Reshaping a minibinder against an ArsR family regulator

The binder covers a largely helical surface, rich in leucines and dotted with charged residues, on an ArsR family transcriptional regulator from Actinomycetes. It is a 91-residue minibinder that initially meets this surface mainly through its first and third helices. All structures and binding effects here are computed, not measured.

Target sequence: MSEALPHPAVGLDDVTHQRVRLGVLVMLAEIPECAFSTLRTELQLTDGNLNRHIQVLVDAGLVSLNKGYAGNRPRTWVKLTREGRRALRAELSALEQLTARLKAANLDELSP

Starting binder: SKAIDELVKSLEELIKLLRELDGGDPEILDRIRKRAEKIITDIKKLMQEIRREMPGNTDVLDILAAQLTYVELILDFIKIFAAVMARKANQ

Here is the predicted structure of the unmutated complex.
């Protein structure tokens, strides 16, 4: 096994570090029961594109789906799981780690 | 460099604002948006300067590229979040 240095993005979760999927997780942190159509509208996506990303999040256990009704119309509701909340918090930690690495790299260059 | 020191300070302030964001306060959201936009501009300028003046410094460029990607994601989510909160306030 090689002892290669970690890639700069190693601390970032591949499932949550994607533009659409992060947007979904952030919206669900503030709107606990969010309709699929609301997510589609706010993220400016097609049904198919959003469904693909939602399925990745469901498969990872970060969101769950609930089928119900808004009046007489069927609706799919998307909810953030406990693991999803934890994954979202980890994104802030990843930014902190990248900032610390930049600071360390700059100190190596600041040898007068 | 001094430019990297200033960028690190801006990133630290962005992190601080993100920690203070606990309910979609529109003033904090606006400060995050403005800070993120400035950081993106500063990273792009710095990467251009490093590529021109220190082309062998790939470690710093890789870190800056990762930072740029992450801050661009933050800006995108802040814009969405602000739009959602504005819609919620109008209901």
């Amino acid at each position: 096994m090689s002892e290669a240095l970690p890639h700069p993005a190693v601390g970032l979760d591949d499932v949550t570090h994607q533009r659409v999927r992060l947007g979904v997780l952030v919206m669900l942190a503030e709107i606990p029961e969010c309709a699929f159509s609301t997510l589609r509208t706010e993220l400016q996506l097609t049904d198919g594109n959003l469904n693909r990303h939602i399925q990745v999040l469901v498969d990872a256990g970060l969101v769950s789906l609930n089928k119900g009704y808004a009046g007489n119309r069927p609706r799919t509701w998307v909810k953030l799981t406990r693991e999803g909340r934890r994954a979202l918090r980890a994104e802030l930690s990843a930014l902190e780690q990248l900032t610390a690495r930049l600071k360390a790299a700059n100190l190596d260059e600041l040898s007068p | 460099s001094k430019a990297i020191d200033e960028l690190v300070k801006s990133l630290e302030e962005l992190i601080k604002l993100l920690r203070e964001l606990d309910g979609g306060d529109p003033e904090i959201l606006d400060r995050i948006r403005k800070r993120a936009e400035k950081i993106i501009t500063d990273i792009k300028k710095l990467m251009q300067e490093i590529r021109r003046e220190m082309p062998g410094n790939t470690d710093v460029l890789d870190i800056l590229a990762a930072q740029l990607t992450y801050v661009e994601l933050i800006l995108d989510f802040i814009k969405i979040f602000a739009a959602v909160m504005a819609r919620k306030a109008n209901q």

Each variant is built on, and compared with, the parent sequence, meaning the best design so far. Mutations always refer to the binder.

What does p.Ile4Arg do in helix 1? It strengthens predicted binding and enters the parent sequence. Isoleucine rests against target Leu102 and Asn106. Arginine lies along Leu102, Lys103 and Leu107 and hydrogen-bonds to the backbone of Leu102, Lys103 and Ala105. Its wider reach may outweigh the hydrogen bonds that binder Ser1 and Asp5 lose with target Asn106.

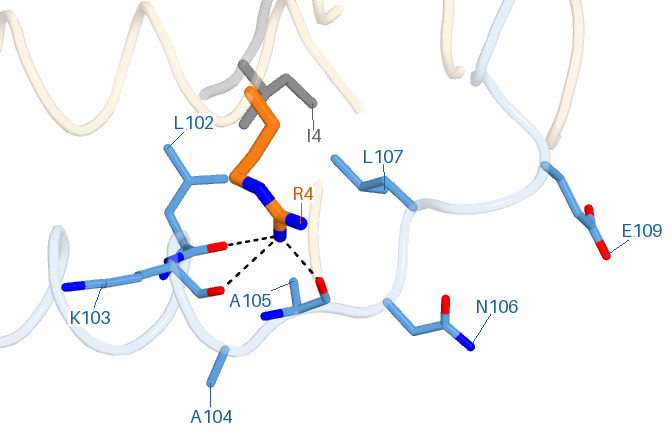
The p.Ile4Arg site near target Leu102, Lys103 and Leu107, with the old side chain gray, the new one orange and target residues blue. These views use one predicted model apiece and draw its polar contacts as dashes; the discussion ignores those that don't recur across predictions.

How does p.Glu49Leu fare in helix 2? Predicted binding is about the same, so the parent sequence stays. Leucine settles against target Leu110, which glutamate only grazes, but lost helix 3 contacts with target Met27 and Leu43 may offset this hydrophobic gain.

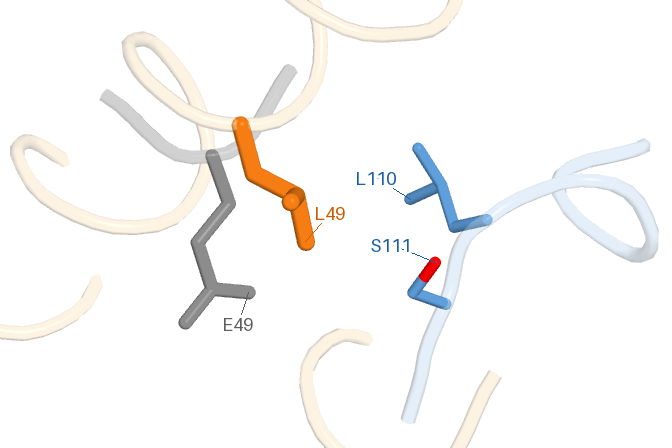
The p.Glu49Leu site beside target Leu110 and Ser111.

What follows from p.Gln67Trp in helix 3? The variant is a comparable predicted binder and is set aside. Both side chains hydrogen-bond to target Thr99, while packing shifts from Leu98 to Leu95. The large ring seems merely to trade contacts.

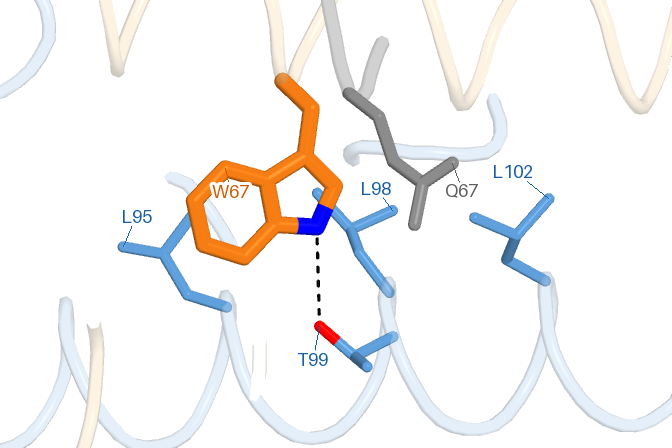
The p.Gln67Trp site among target Leu95, Leu98, Thr99 and Leu102.

Does p.Gly23Asn, in the loop after helix 1, matter? Predicted binding hardly moves, and glycine stays. The hydrogen bond to target Glu30 comes from the binder's backbone, which either residue can supply.

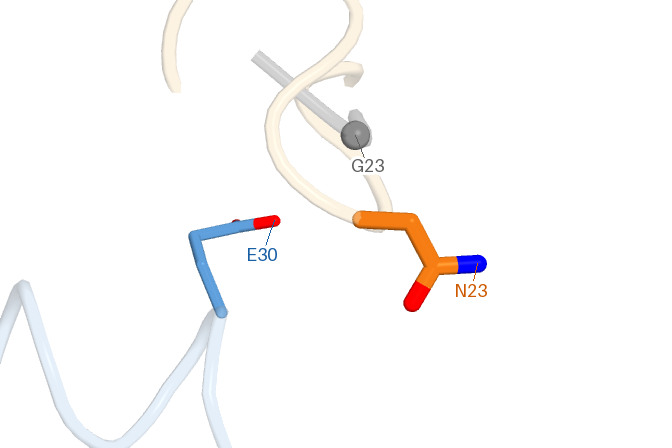
The p.Gly23Asn site beside target Glu30.

What happens with p.Phe77Gly in helix 3? This is a better predicted binder and becomes the parent sequence. Phenylalanine presses on target Leu22 and Val26, whereas glycine only brushes target Gly23 and Val26. Binder Phe81 gains contact with target Ile31, so removing the ring may let the helix seat more comfortably.

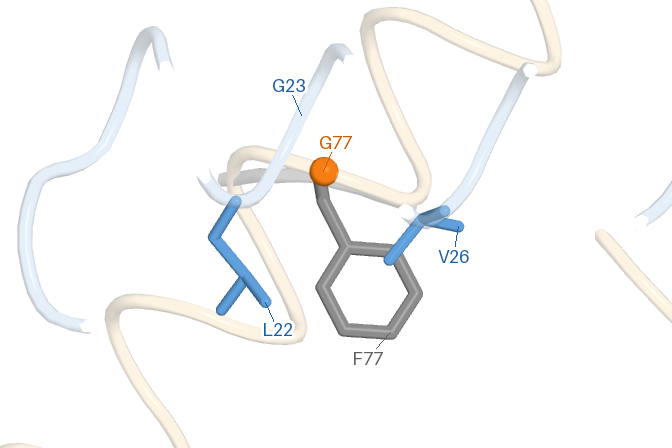
The p.Phe77Gly site facing target Leu22, Gly23 and Val26.

And p.Glu72Val, on the same helix? Predicted binding is essentially unchanged, and the mutation is dropped. Neither residue holds a steady target contact in this comparison, which probably explains the indifference to charge.

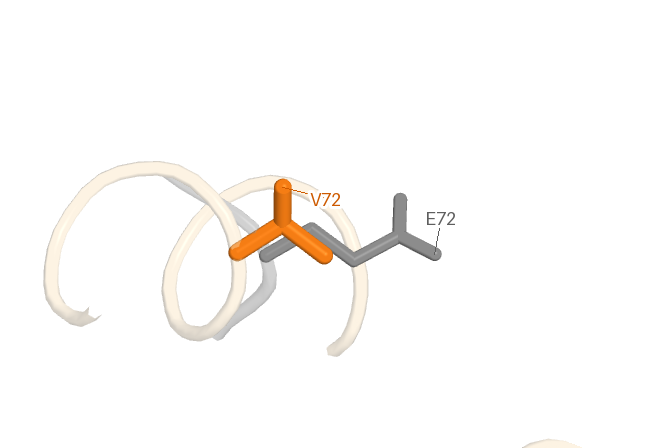
The p.Glu72Val site, with no target residue near enough to draw.

What comes of pairing p.Glu49Lys in helix 2 with p.Ile80Gly in helix 3? Predicted binding is stronger, and both are carried forward. Where glutamate has no lasting contact, lysine lies against Leu110 and Ser111 in the target's tail and hydrogen-bonds to the backbone of Ser111 and Pro112. Glycine gives up isoleucine's packing against target Leu43 and just skims Glu42. Securing the tail, reducing bulk or both could help, but neither mutation is tested alone.

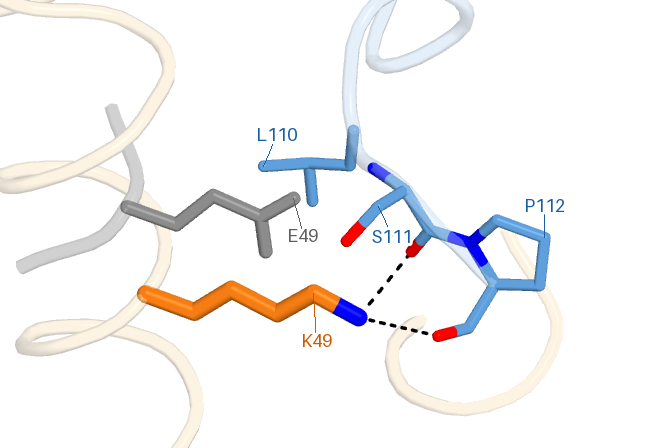
The p.Glu49Lys site beside target Leu110, Ser111 and Pro112.

How does helix 2 respond to p.Leu46Gly? The variant is a far poorer predicted binder and is discarded. Leucine only grazes target Leu110 and glycine has no steady contact, so direct packing explains little. Glycine may destabilize the helix or the binder's core, and binder Arg4 also loses contacts with target Leu102 and Lys103.

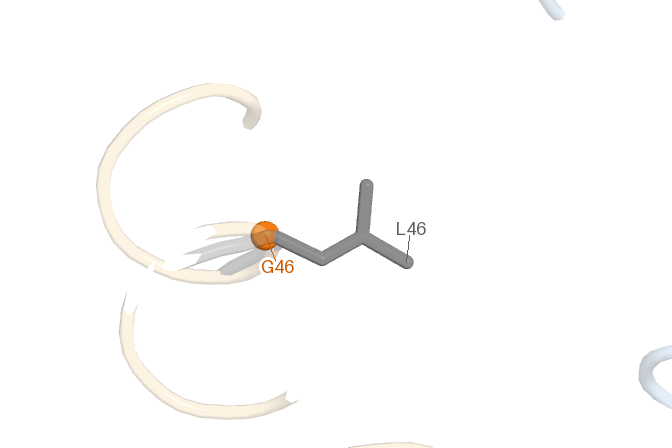
The p.Leu46Gly site, with the old binder laid onto the new pose and no target residue near enough to draw.

What is the effect of p.Ile15Lys in helix 1? Predicted binding is much weaker, so isoleucine stays. Isoleucine nestles against target Leu95 and Glu96. Lysine forms a salt bridge with Glu96 but loses Leu95, suggesting that a charge pair cannot replace hydrophobic packing here.

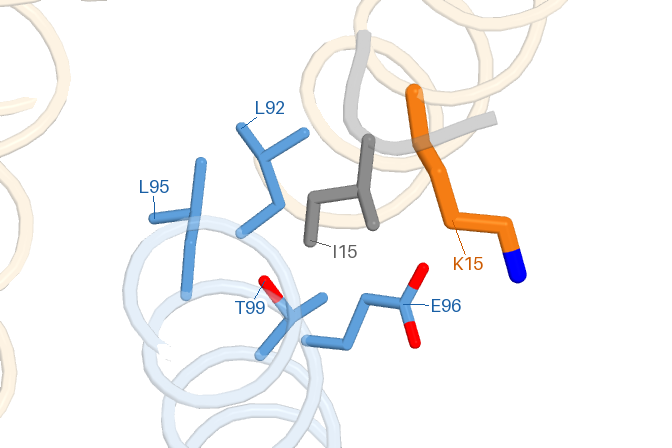
The p.Ile15Lys site among target Leu92, Leu95, Glu96 and Thr99.

Where does p.Leu73Gly in helix 3 lead? It yields a far better predicted binder, the new parent sequence. Leucine sits against target Gln18, Arg19 and Leu22, while glycine lightly touches target Arg19, Leu22 and Gly23. Binder Thr69 now reaches target His17 and Gln18, and binder Tyr70 reaches Leu22. Losing the side chain plausibly lets these neighbours approach more closely.

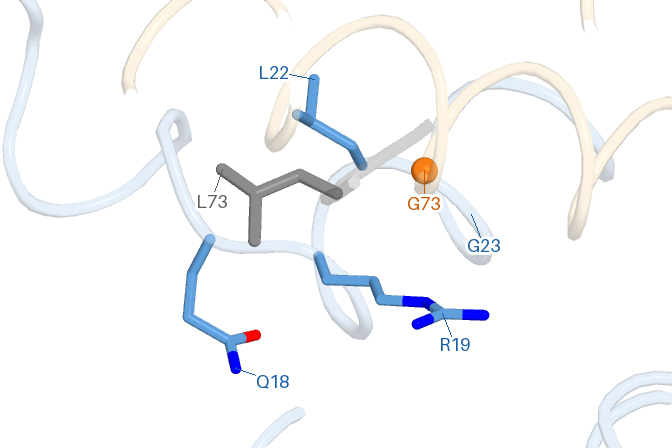
The p.Leu73Gly site facing target Gln18, Arg19, Leu22 and Gly23.

What about p.Arg4Leu in helix 1? Predicted binding is similar, and arginine is retained. Leucine lacks arginine's hydrogen bonds to the target backbone but contacts Leu102, Ala105 and Leu107. Hydrophobic packing apparently compensates, and both residues reach Leu107, which the starting isoleucine does not.

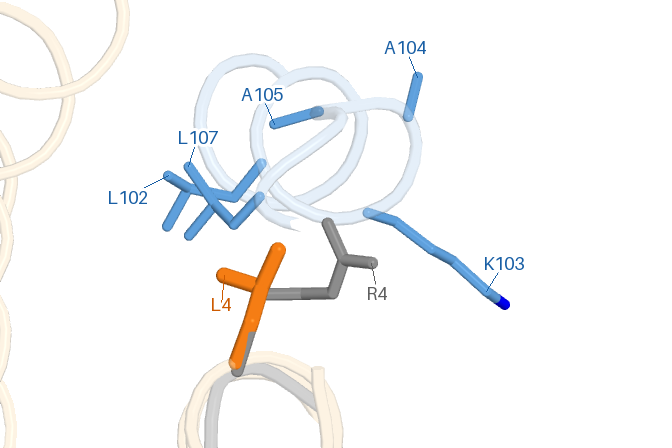
The p.Arg4Leu site near target Leu102, Ala105 and Leu107.

Does p.Leu11Ser in helix 1 make a difference? Predicted binding holds level, and the parent sequence stands. Both residues touch target Thr99, so this contact seems not to require a large hydrophobic side chain.

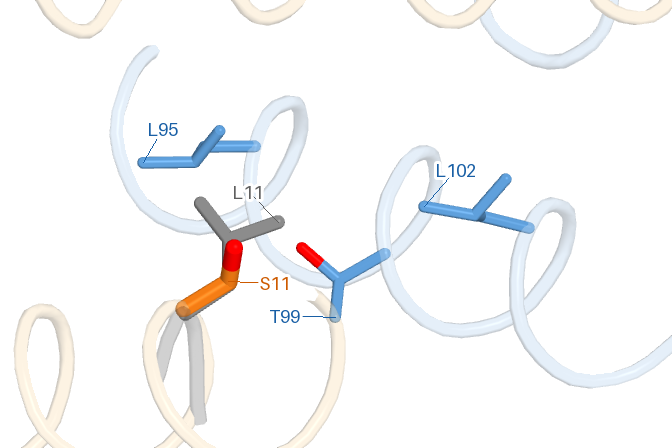
The p.Leu11Ser site near target Leu95, Thr99 and Leu102.

How does p.Ile63Asn in helix 3 compare? It gives a roughly equal predicted binder and is not kept. Isoleucine leans on target Leu98 and Arg101. Asparagine loses Arg101 but keeps Leu98 and hydrogen-bonds to its backbone, apparently an even exchange.

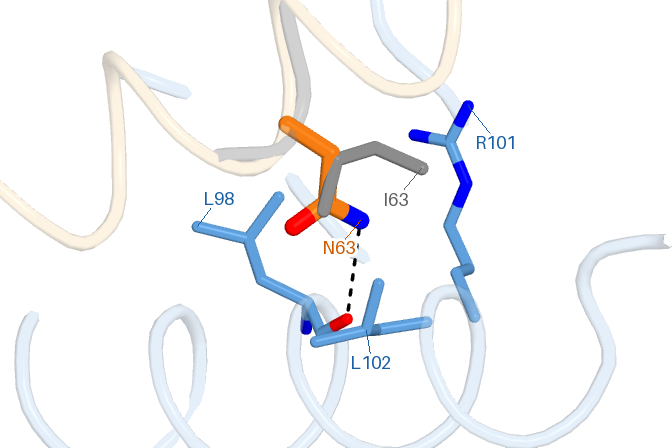
The p.Ile63Asn site beside target Leu98, Arg101 and Leu102.

What does p.Val8His bring to helix 1? There is little change in predicted binding, so valine remains. Valine contacts target Leu102 and Lys103. Histidine keeps Lys103 and swaps Leu102 for Thr99, where a hydrogen bond to the backbone may balance the lost hydrophobic contact.

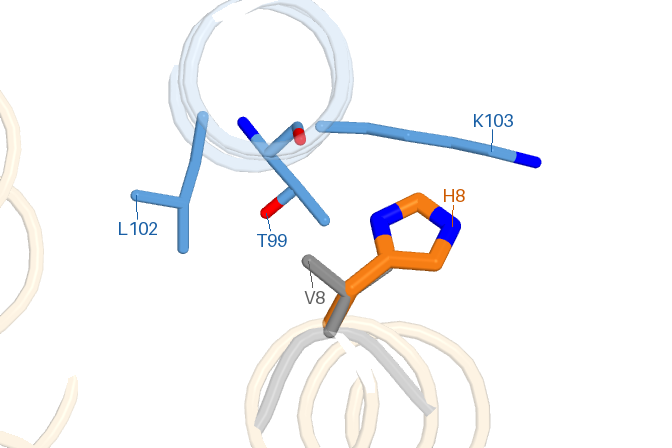
The p.Val8His site beside target Thr99, Leu102 and Lys103.

What results from p.Gly80Tyr in helix 3? Predicted binding becomes far weaker, and glycine is kept. Glycine scarcely meets target Met27 and Glu42, whereas tyrosine presses against Met27 and Leu43. Meanwhile binder Thr69 loses target Gln18, and binder Ile78 loses target Val26. The ring may gain local contact by propping the helix away elsewhere.

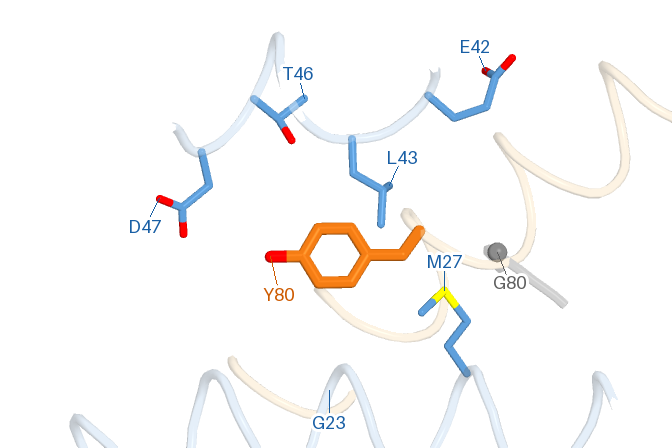
The p.Gly80Tyr site near target Met27, Glu42 and Leu43.

Does p.Thr69His in helix 3 shift the balance? The variant is a similar predicted binder and is left behind. Packing moves from target His17 and Gln18 to target Gln18 and Arg19, with no evident benefit from the larger side chain.

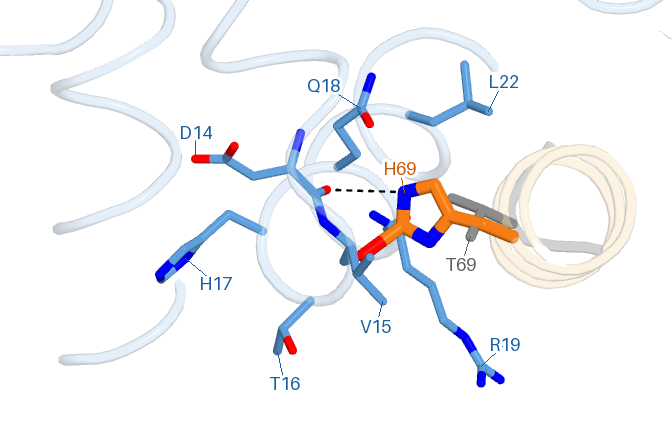
The p.Thr69His site near target His17, Gln18 and Arg19.

How does p.Tyr70Lys play out in helix 3? Predicted binding is stronger, and lysine joins the parent sequence. Tyrosine contacts a broad target patch, including Leu12, His17, Leu22, Ala94, Leu95 and Leu98, and hydrogen-bonds to Glu91. Lysine keeps Leu22, Leu95 and Leu98, hydrogen-bonds to His17 and forms a salt bridge with Glu91. Its hydrocarbon stem and charged tip seem well matched to leucines bordered by an acidic residue.

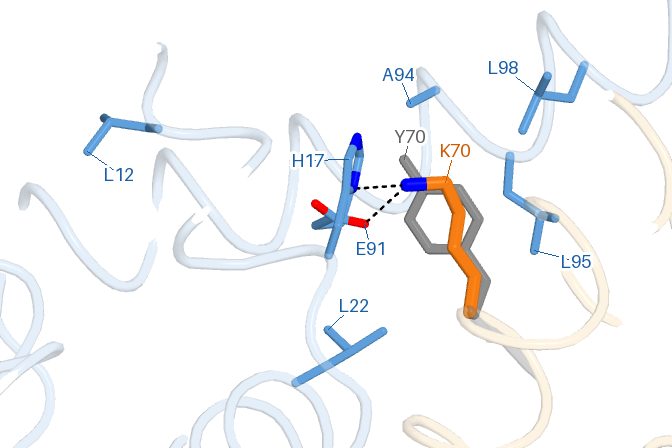
The p.Tyr70Lys site among target His17, Leu22, Glu91, Leu95 and Leu98.

The best design overall carries p.Ile4Arg, p.Glu49Lys, p.Tyr70Lys, p.Leu73Gly, p.Phe77Gly and p.Ile80Gly. It is a far better predicted binder than the start, and its interface is modelled with confidence.

Final binder: SKARDELVKSLEELIKLLRELDGGDPEILDRIRKRAEKIITDIKKLMQKIRREMPGNTDVLDILAAQLTKVEGILDGIKGFAAVMARKANQ

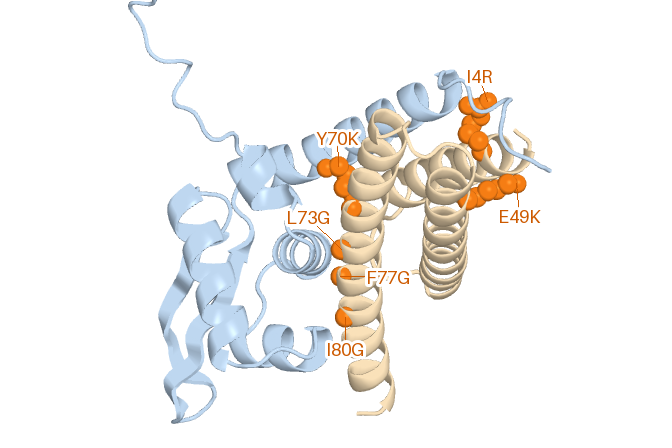
The final complex, with the target pale blue, the binder pale orange and side chains that differ from the start as orange spheres.

Against this target, the predictions favor hydrophobic packing along Leu95, Leu98 and Leu102, with polar contacts at the edges. On the binder, that means isoleucine at position 15, lysine at 70 to pair with target Glu91, and arginine or leucine at 4 to reach target Leu107. The best model also holds the target's tail through binder Lys49 and Glu53, and pairs binder Glu72 and Asp76 with target Arg19. Binder positions 8, 11, 63, 67 and 69 accept the alternatives tried without gain.

The predictions also favor minimal bulk where helix 3 crosses target Leu22, Val26 and Met27, with glycine at binder positions 73 and 77, and probably 80. They argue against a large ring at 80, lysine at 15, and glycine at 46, where leucine may support the binder's own fold.